# Reading a minibinder's interface through its substitutions

The starting design is an 82-residue helical minibinder that lays three helices against a Planctomycete-type cytochrome c domain-containing protein from Myxococcia. All structures and binding effects here come from calculation, and none is measured in a laboratory.

Target sequence: MIRRAACLSLLLGCVGNAPVEPPSLDLAMFASRVQPVLAARCASPACHGSDRRRLRVYAPGFFRSDPRRVHRDEPITADELAANERSAAAFVVEAPSAAESLLVTKPLHQVAHLGGQVFSASDDEHATLLAWIRTGAIP

Starting binder: LTVEEAKTLLSILKDELVEAKRKFNEAQDAYDESGSPEAARQVMKYHYKIEGILKIKDALIAFLNANGVNVTDKEVDEINAQ

Here is the predicted structure of the unmutated complex.
């Protein structure tokens, strides 16, 4: 087991693993549908509303690209939206399906997640994330 | 409220902001280590304290500008960064 498991692990890390390009996803749908979900459920400064997490979510009232403006009642900027979309898209790379992506499996707590379960598979938030990921021709 | 009093309050708020940011970072470290709801509450406590300090700073800057002292947020932040 150790020798075969070690060889398999090393081979998975070494063999033919060029980085997969992030999928091209629908930014307009991200802005109108996905960003509100991320802001409501994920953007707490304890969670993803900081640079401490690989998934980083700018959201008015929680986290801004200029932190000196977090207190102002200002809409999210186009640059902040684009940065959020890029951050989220990194979590669908190499997923065999939308439902199996880390962007979805983490908040469902199907895999390790410090924030626990954020929504259930029957919630509108889950369906919204799936629909957005599927705009990138991911099943 | 006088111009000199407003300037003094901005200086006090600079120090309070530094301390609130330090405590915010401490609370984030604690949450990263534990995931506990108590640590998350401390993060939010200091988040809202920072937000409140910044709102008061904005009001003091608006007062100074209305009284002929032309200070922007950028200028205050640059002074505070020294």
């Amino acid at each position: 087991m150790i020798r075969r498991a070690a060889c398999l692990s090393l081979l998975l890390g070494c063999v033919g693993n060029a980085p997969v390009e992030p999928p091209s996803l629908d930014l307009a749908m991200f802005a109108s549908r996905v960003q509100p979900v991320l802001a409501a459920r994920c953007a707490s400064p304890a969670c993803h509303g900081s640079d401490r997490r690989r998934l980083r979510v700018y959201a008015p009232g929680f986290f801004r690209s200029d932190p000196r403006r977090v207190h102002r009642d200002e809409p999210i900027t186009a640059d902040e939206l684009a940065a959020n979309e890029r951050s989220a898209a990194a979590f669908v790379v190499e997923a065999p399906s939308a439902a199996e992506s880390l962007l979805v499996t983490k908040p469902l707590h199907q895999v390790a997640h410090l924030g626990g379960q954020v929504f259930s598979a029957s919630d509108d938030e889950h369906a919204t994330l799936l629909a957005w990921i599927r705009t990138g021709a991911i099943p | 409220l006088t111009v000199e009093e407003a300037k003094t309050l901005l200086s006090i708020l600079k120090d309070e902001l530094v301390e609130a940011k330090r405590k915010f970072n401490e609370a984030q470290d604690a949450y990263d280590e534990s995931g506990s709801p108590e640590a998350a509450r401390q993060v939010m406590k200091y988040h809202y304290k920072i937000e409140g300090i910044l709102k008061i700073k904005d009001a003091l800057i608006a007062f100074l500008n209305a009284n002929g002292v032309n200070v922007t947020d950028k200028e205050v932040d640059e002074i505070n960064a020294q």

On binder helix 1, F24 and Q28 meet target P45, Y31 lies against target A46 and L114, and Q28, D29 and D32 gather around target R52. Helix 2 covers target P45 with V43, M44 and H47, then runs past target H71 with E51, L54, K55 and D58. On helix 3, binder D73 and D77 form salt bridges with target R72 and R68, respectively.

Each candidate is compared with the parent sequence, meaning the best design so far.

## D29E/Y31R/D58L

Q: What happens when D29E/Y31R/D58L lengthens one acid, adds a positive charge and removes another acid?

A: Predicted binding is much weaker. In the parent sequence, D29 pairs with target R52, Y31 covers target A46, and D58 engages target H71 and R72. The candidate has no reliable placement. A more positive binder may suit this arginine-rich surface poorly, but no substitution can be singled out.

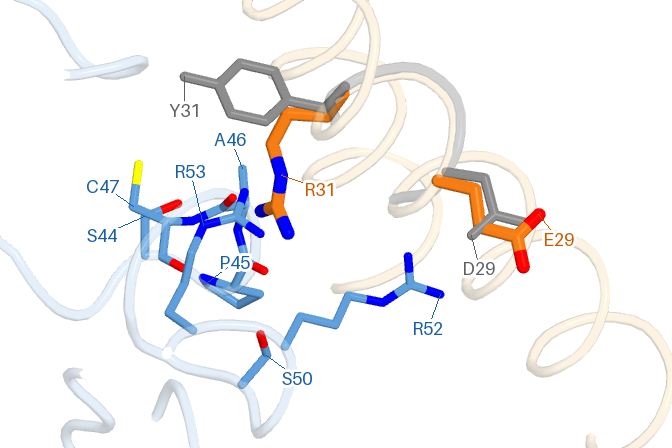
Y31R/D29E overlaid on the parent's pose near target P45, A46, R52 and R53, with old side chains gray, new ones orange and target residues blue. Only one of the repeated predictions is pictured each time, with dashes for its possible hydrogen bonds; only those that persist from model to model count as bonds in the text.

## Q28M

Q: How does Q28M, a nonpolar replacement on helix 1, fare?

A: It is strongly disfavored by the calculation. Q28 hydrogen-bonds to target R52 and the backbone of target P45. The methionine side chain cannot reproduce those bonds, which may explain why this candidate finds no convincing fit.

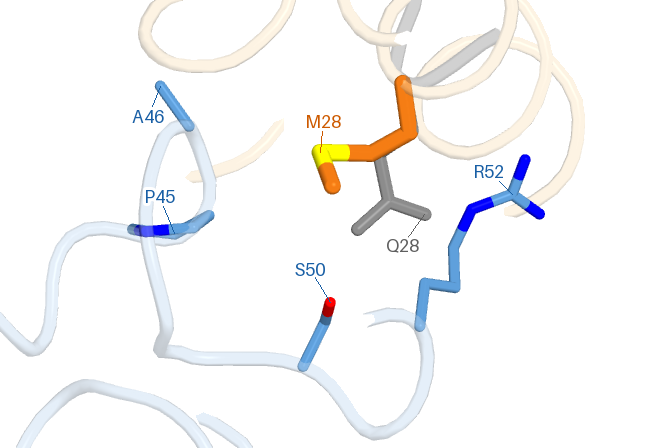
Q28M beside target P45, A46, S50 and R52.

## Q28H/G35M/D77E

Q: What about Q28H/G35M/D77E, spread over helix 1, a loop and helix 3?

A: The combination is predicted to weaken binding greatly. It alters Q28's hydrogen-bonding group, enlarges a glycine that grazes target L114, and lengthens the acid paired with target R68. The resulting pose is too uncertain to show which matters most.

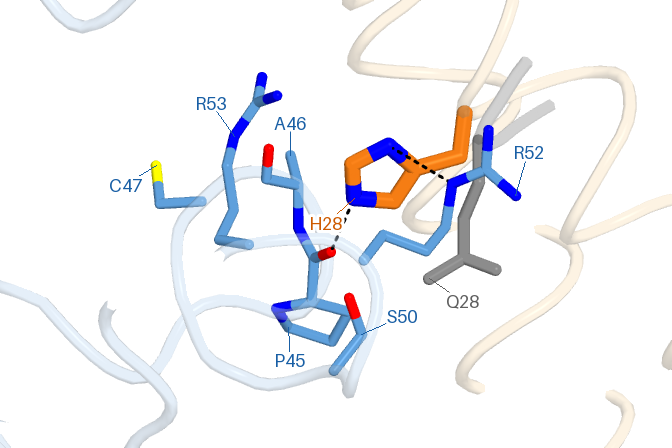
Q28H with target P45, A46, R52 and R53.

## D77Q

Q: What follows when D77Q swaps an acid for a neutral amide on helix 3?

A: Predicted binding is far weaker. Q77 still rests against target R68, but the salt bridge is gone, suggesting that the charge matters. Contacts around target H71 also shift: binder F24, H47 and I50 gain them, while E51 and K55 lose theirs and D58 loses its hydrogen bond.

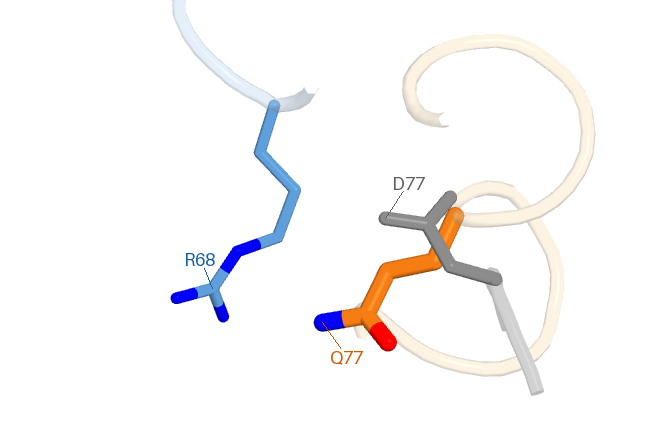
D77Q next to target R68.

## D32S

Q: How does the calculation treat D32S, a small neutral replacement on helix 1?

A: It is predicted to diminish binding sharply. D32 forms salt bridges with target R52 and R53, whereas S32 only brushes R52. Lost charge pairing is the likely cause, though binder K55 and D58 also let go of target H71.

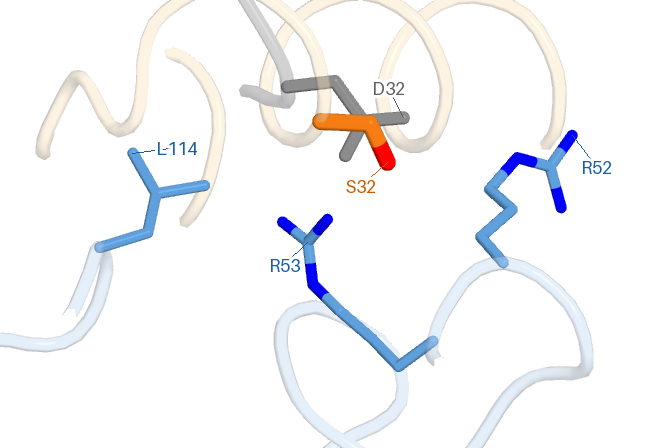
D32S with target R52, R53 and L114.

## N25Y/D29Q/E51F

Q: What comes of N25Y/D29Q/E51F, which adds two rings and removes two acids?

A: The calculation heavily disfavors it. In the parent sequence, N25 skims target R52, D29 pairs with that arginine, and E51 lies against target H71. No dependable pose emerges afterward, so lost charge and added bulk both remain possible explanations.

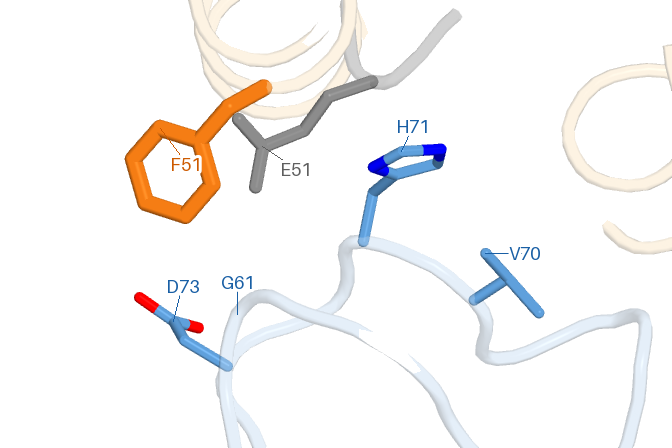
E51F among target G61, V70, H71 and D73.

## F24D/D29E/L54Q

Q: And F24D/D29E/L54Q, which makes the binder more polar?

A: Predicted binding is much weaker. F24 and L54 offer nonpolar surfaces to target P45 and H71, and polar replacements plausibly cover those rings poorly. However, D29E also alters a partner of target R52, and the new contacts cannot be assigned with confidence.

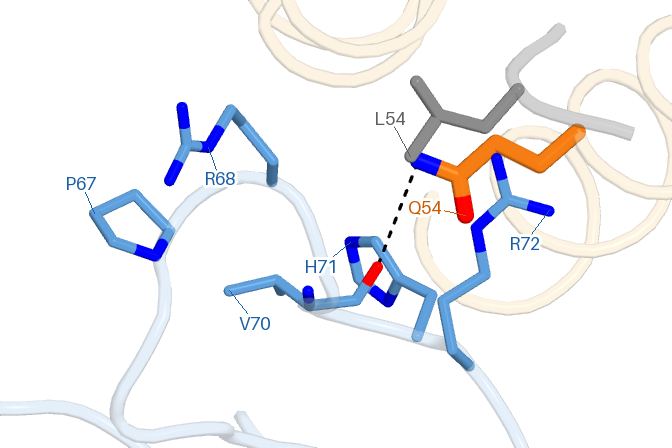
L54Q near target V70, H71 and R72.

## Q28D

Q: What does an extra acid on helix 1, Q28D, do?

A: It is predicted to weaken binding severely, leaving no trustworthy pose. An acid near target R52 looks attractive, but aspartate is shorter than glutamine and cannot donate a hydrogen bond to the backbone of target P45. Reach may matter more than charge here.

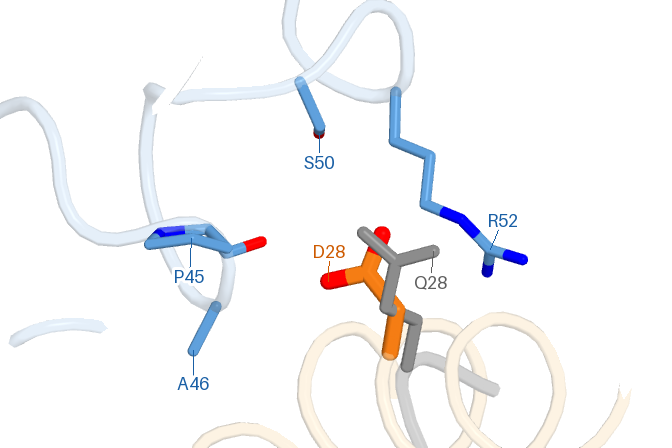
Q28D overlaid on the parent's pose, with target P45, A46, S50 and R52.

## E51R

Q: How does E51R, a charge reversal on helix 2, turn out?

A: Predicted binding is stronger, and this candidate becomes the parent sequence. E51 simply leans on target H71. R51 keeps that contact, hydrogen-bonds to the backbones of target G61 and H71, and forms a salt bridge with target D73. A long, positive hydrogen-bond donor appears to suit this patch, despite the target's arginines nearby.

Binder K21, F24 and H47 also gain contacts with target H71, while L54 loses its own. The hydrogen bonds from Q28 to target R52 and from H47 to target G61 disappear.

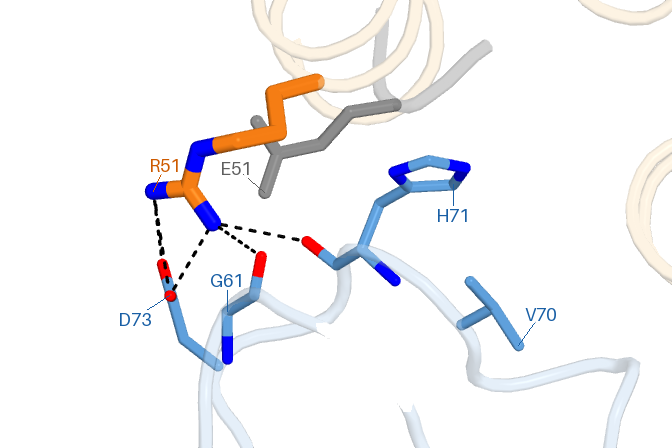
E51R among target G61, V70, H71 and D73.

## Q28M with R51 present

Q: What does Q28M do in the new parent sequence?

A: Predicted binding is about the same, so the substitution is not kept. Q28's hydrogen bond to target P45 gives way to M28 packing against target P45 and R52, with a backbone hydrogen bond to the latter. Binder K21 loses its bond to target H71. The contrast with the earlier Q28M suggests that R51 anchors the binder well enough to make the amide dispensable.

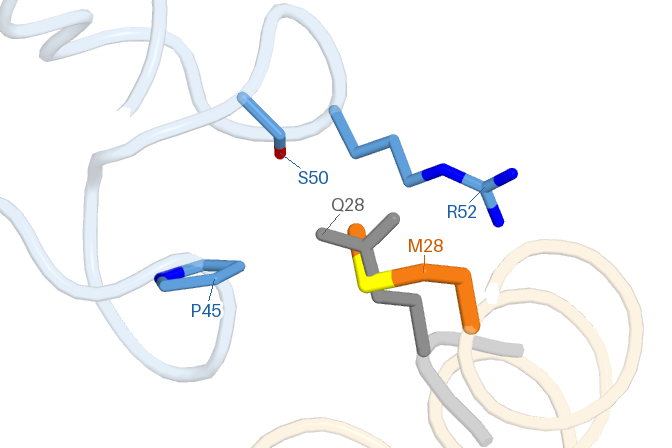
Q28M beside target P45, S50 and R52.

## H47S/R51S/L54Q

Q: What is the effect of H47S/R51S/L54Q, all on helix 2?

A: The set is strongly disfavored by the calculation. H47 touches target P45, F62 and H71, R51 links target G61, H71 and D73, and L54 now rests on target R72. The serines are probably too short to do the same, although the candidate cannot be placed reliably and L54Q may contribute.

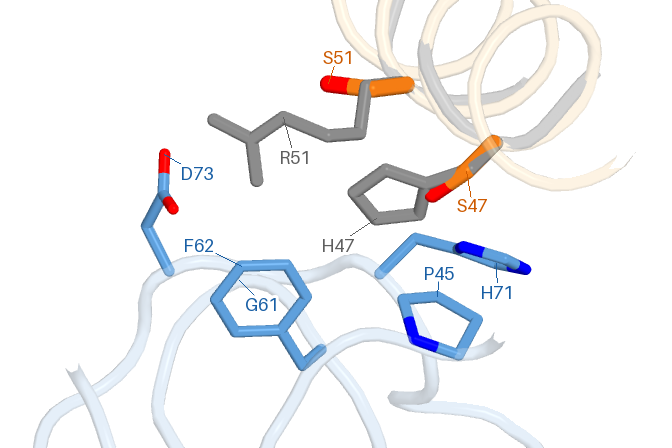
H47S/R51S overlaid on the parent's pose, with target P45, G61, F62, H71 and D73.

## L54Y

Q: How does a larger, aromatic side chain fare in L54Y?

A: It is predicted to diminish binding. L54 packs against target R72, and Y54 reaches target H71 as well. Meanwhile, binder K21 loses its bond to H71, D77 stops packing against target R68, and K57 moves away from the like charge of target R72. The ring may nudge the interface at a net cost.

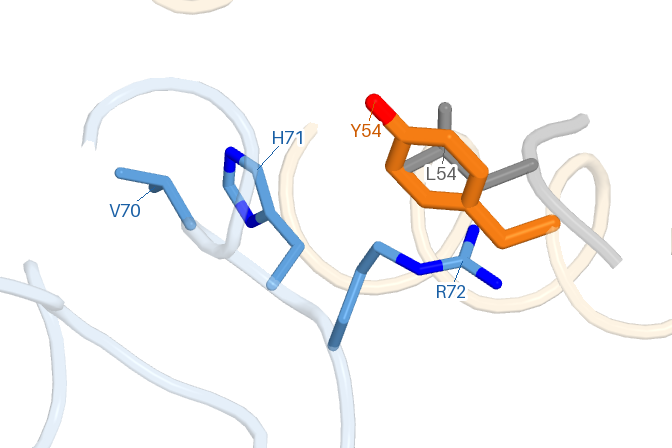
L54Y with target V70, H71 and R72.

## F24W/I50V/K57P

Q: Where does F24W/I50V/K57P leave the design?

A: Predicted binding is far weaker. W24 keeps target P45 but trades target H71 for S50 and R52, and V50 loses the contact I50 makes with H71. Binder K21 and R51 lose hydrogen bonds to that histidine too. P57 removes a positive charge near target R72, but proline may distort helix 2. These effects cannot be separated.

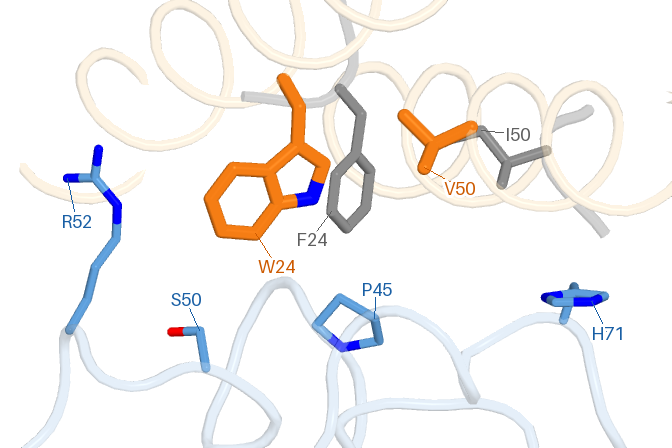
F24W/I50V with target P45, S50, R52 and H71.

## G35E/D77P/N80T

Q: What happens with G35E/D77P/N80T, in the loop and helix 3?

A: Together they are predicted to weaken binding. E35 gains packing against target L114, but P77 gives up D77's contacts with target R68 and R69, and T80 lacks N80's hydrogen bonds to the backbones of target R68 and V70. Binder A81 also leaves the target, suggesting that helix 3 loosens.

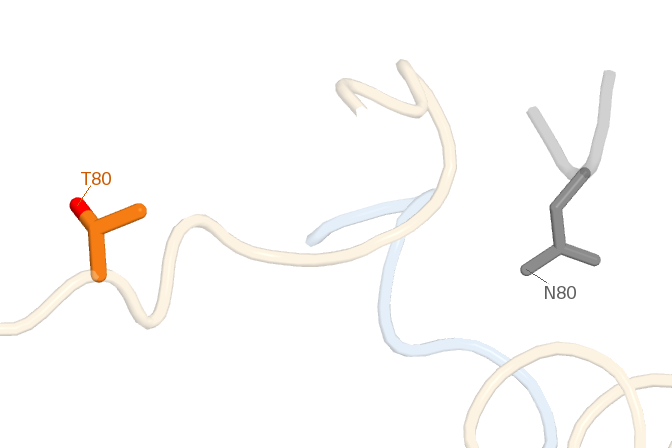
N80T with the old binder overlaid on the new pose, and no target residue close enough to draw.

## K14L

Q: Does K14L, on helix 1, make a difference?

A: Yes, the calculation disfavors it by a wide margin. Neither lysine nor leucine makes a lasting contact with the target here, so the contacts do not explain the result.

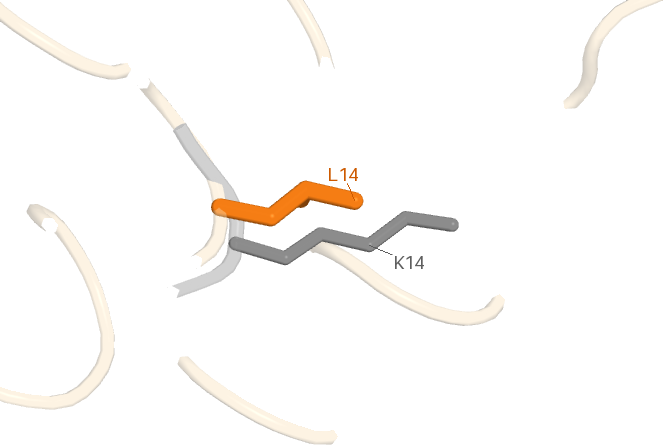
K14L, with no target residue near enough to show.

## N25H/Q28M/Y31L

Q: What results from N25H/Q28M/Y31L, along one face of helix 1?

A: The trio is predicted to boost binding and is carried forward. H25, like N25, only grazes target R52, and L31 takes over Y31's contact with target A46. M28 again replaces the hydrogen bond to target P45 with packing and bonds to target R52 through its backbone, while binder K21 loses its bond to target H71. Since Q28M alone changes little, the gain presumably involves H25, L31 or the combination.

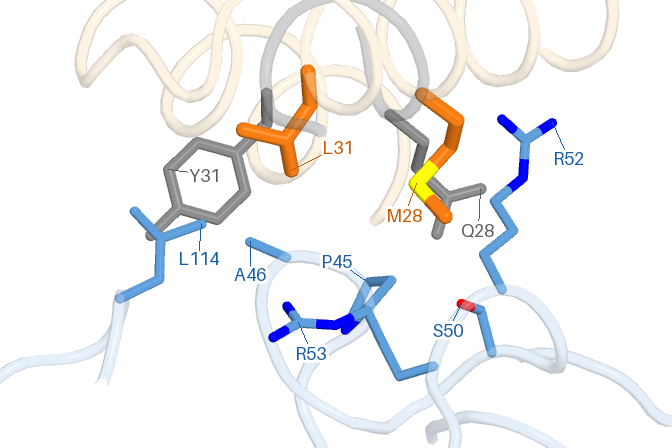
Q28M/Y31L with target P45, A46, R52 and L114.

## What this target wants

The best design overall is N25H/Q28M/Y31L/E51R. Its modelled interface is confident, and its predicted binding is much stronger than the starting design's.

Final binder: LTVEEAKTLLSILKDELVEAKRKFHEAMDALDESGSPEAARQVMKYHYKIRGILKIKDALIAFLNANGVNVTDKEVDEINAQ

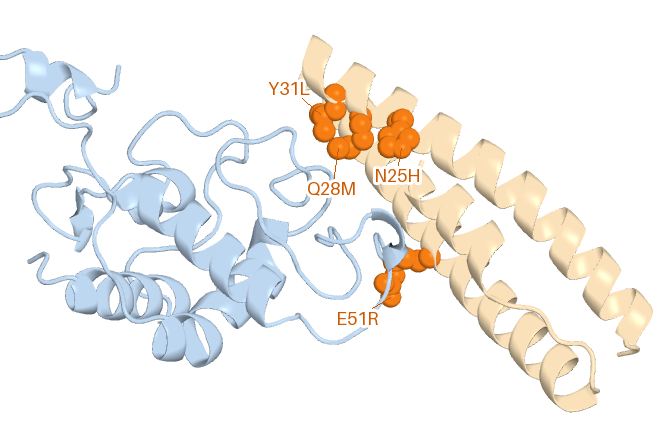
The final complex, with the target pale blue, the binder pale orange and the N25H/Q28M/Y31L/E51R side chains as orange spheres.

The predictions favor nonpolar cover for target P45 and A46, supplied by binder F24, M28, L31, V43 and M44. Around target H71, they favor binder H47, I50 and especially R51, which reaches the target's backbone and its D73. Position 28 accepts methionine once R51 is present.

They also favor acids facing the target's arginines: binder D29 and D32 at R52, D58 at R72, and D77 at R68 and R69. Binder N80 adds hydrogen bonds to the target's backbone.

The calculation disfavors neutralizing binder D32 or D77, shortening Q28 to aspartate, enlarging L54 to tyrosine and, for unclear reasons, K14L. Helix prolines and polar replacements for F24 or L54 also look unfavorable, though that evidence comes only from combined substitutions.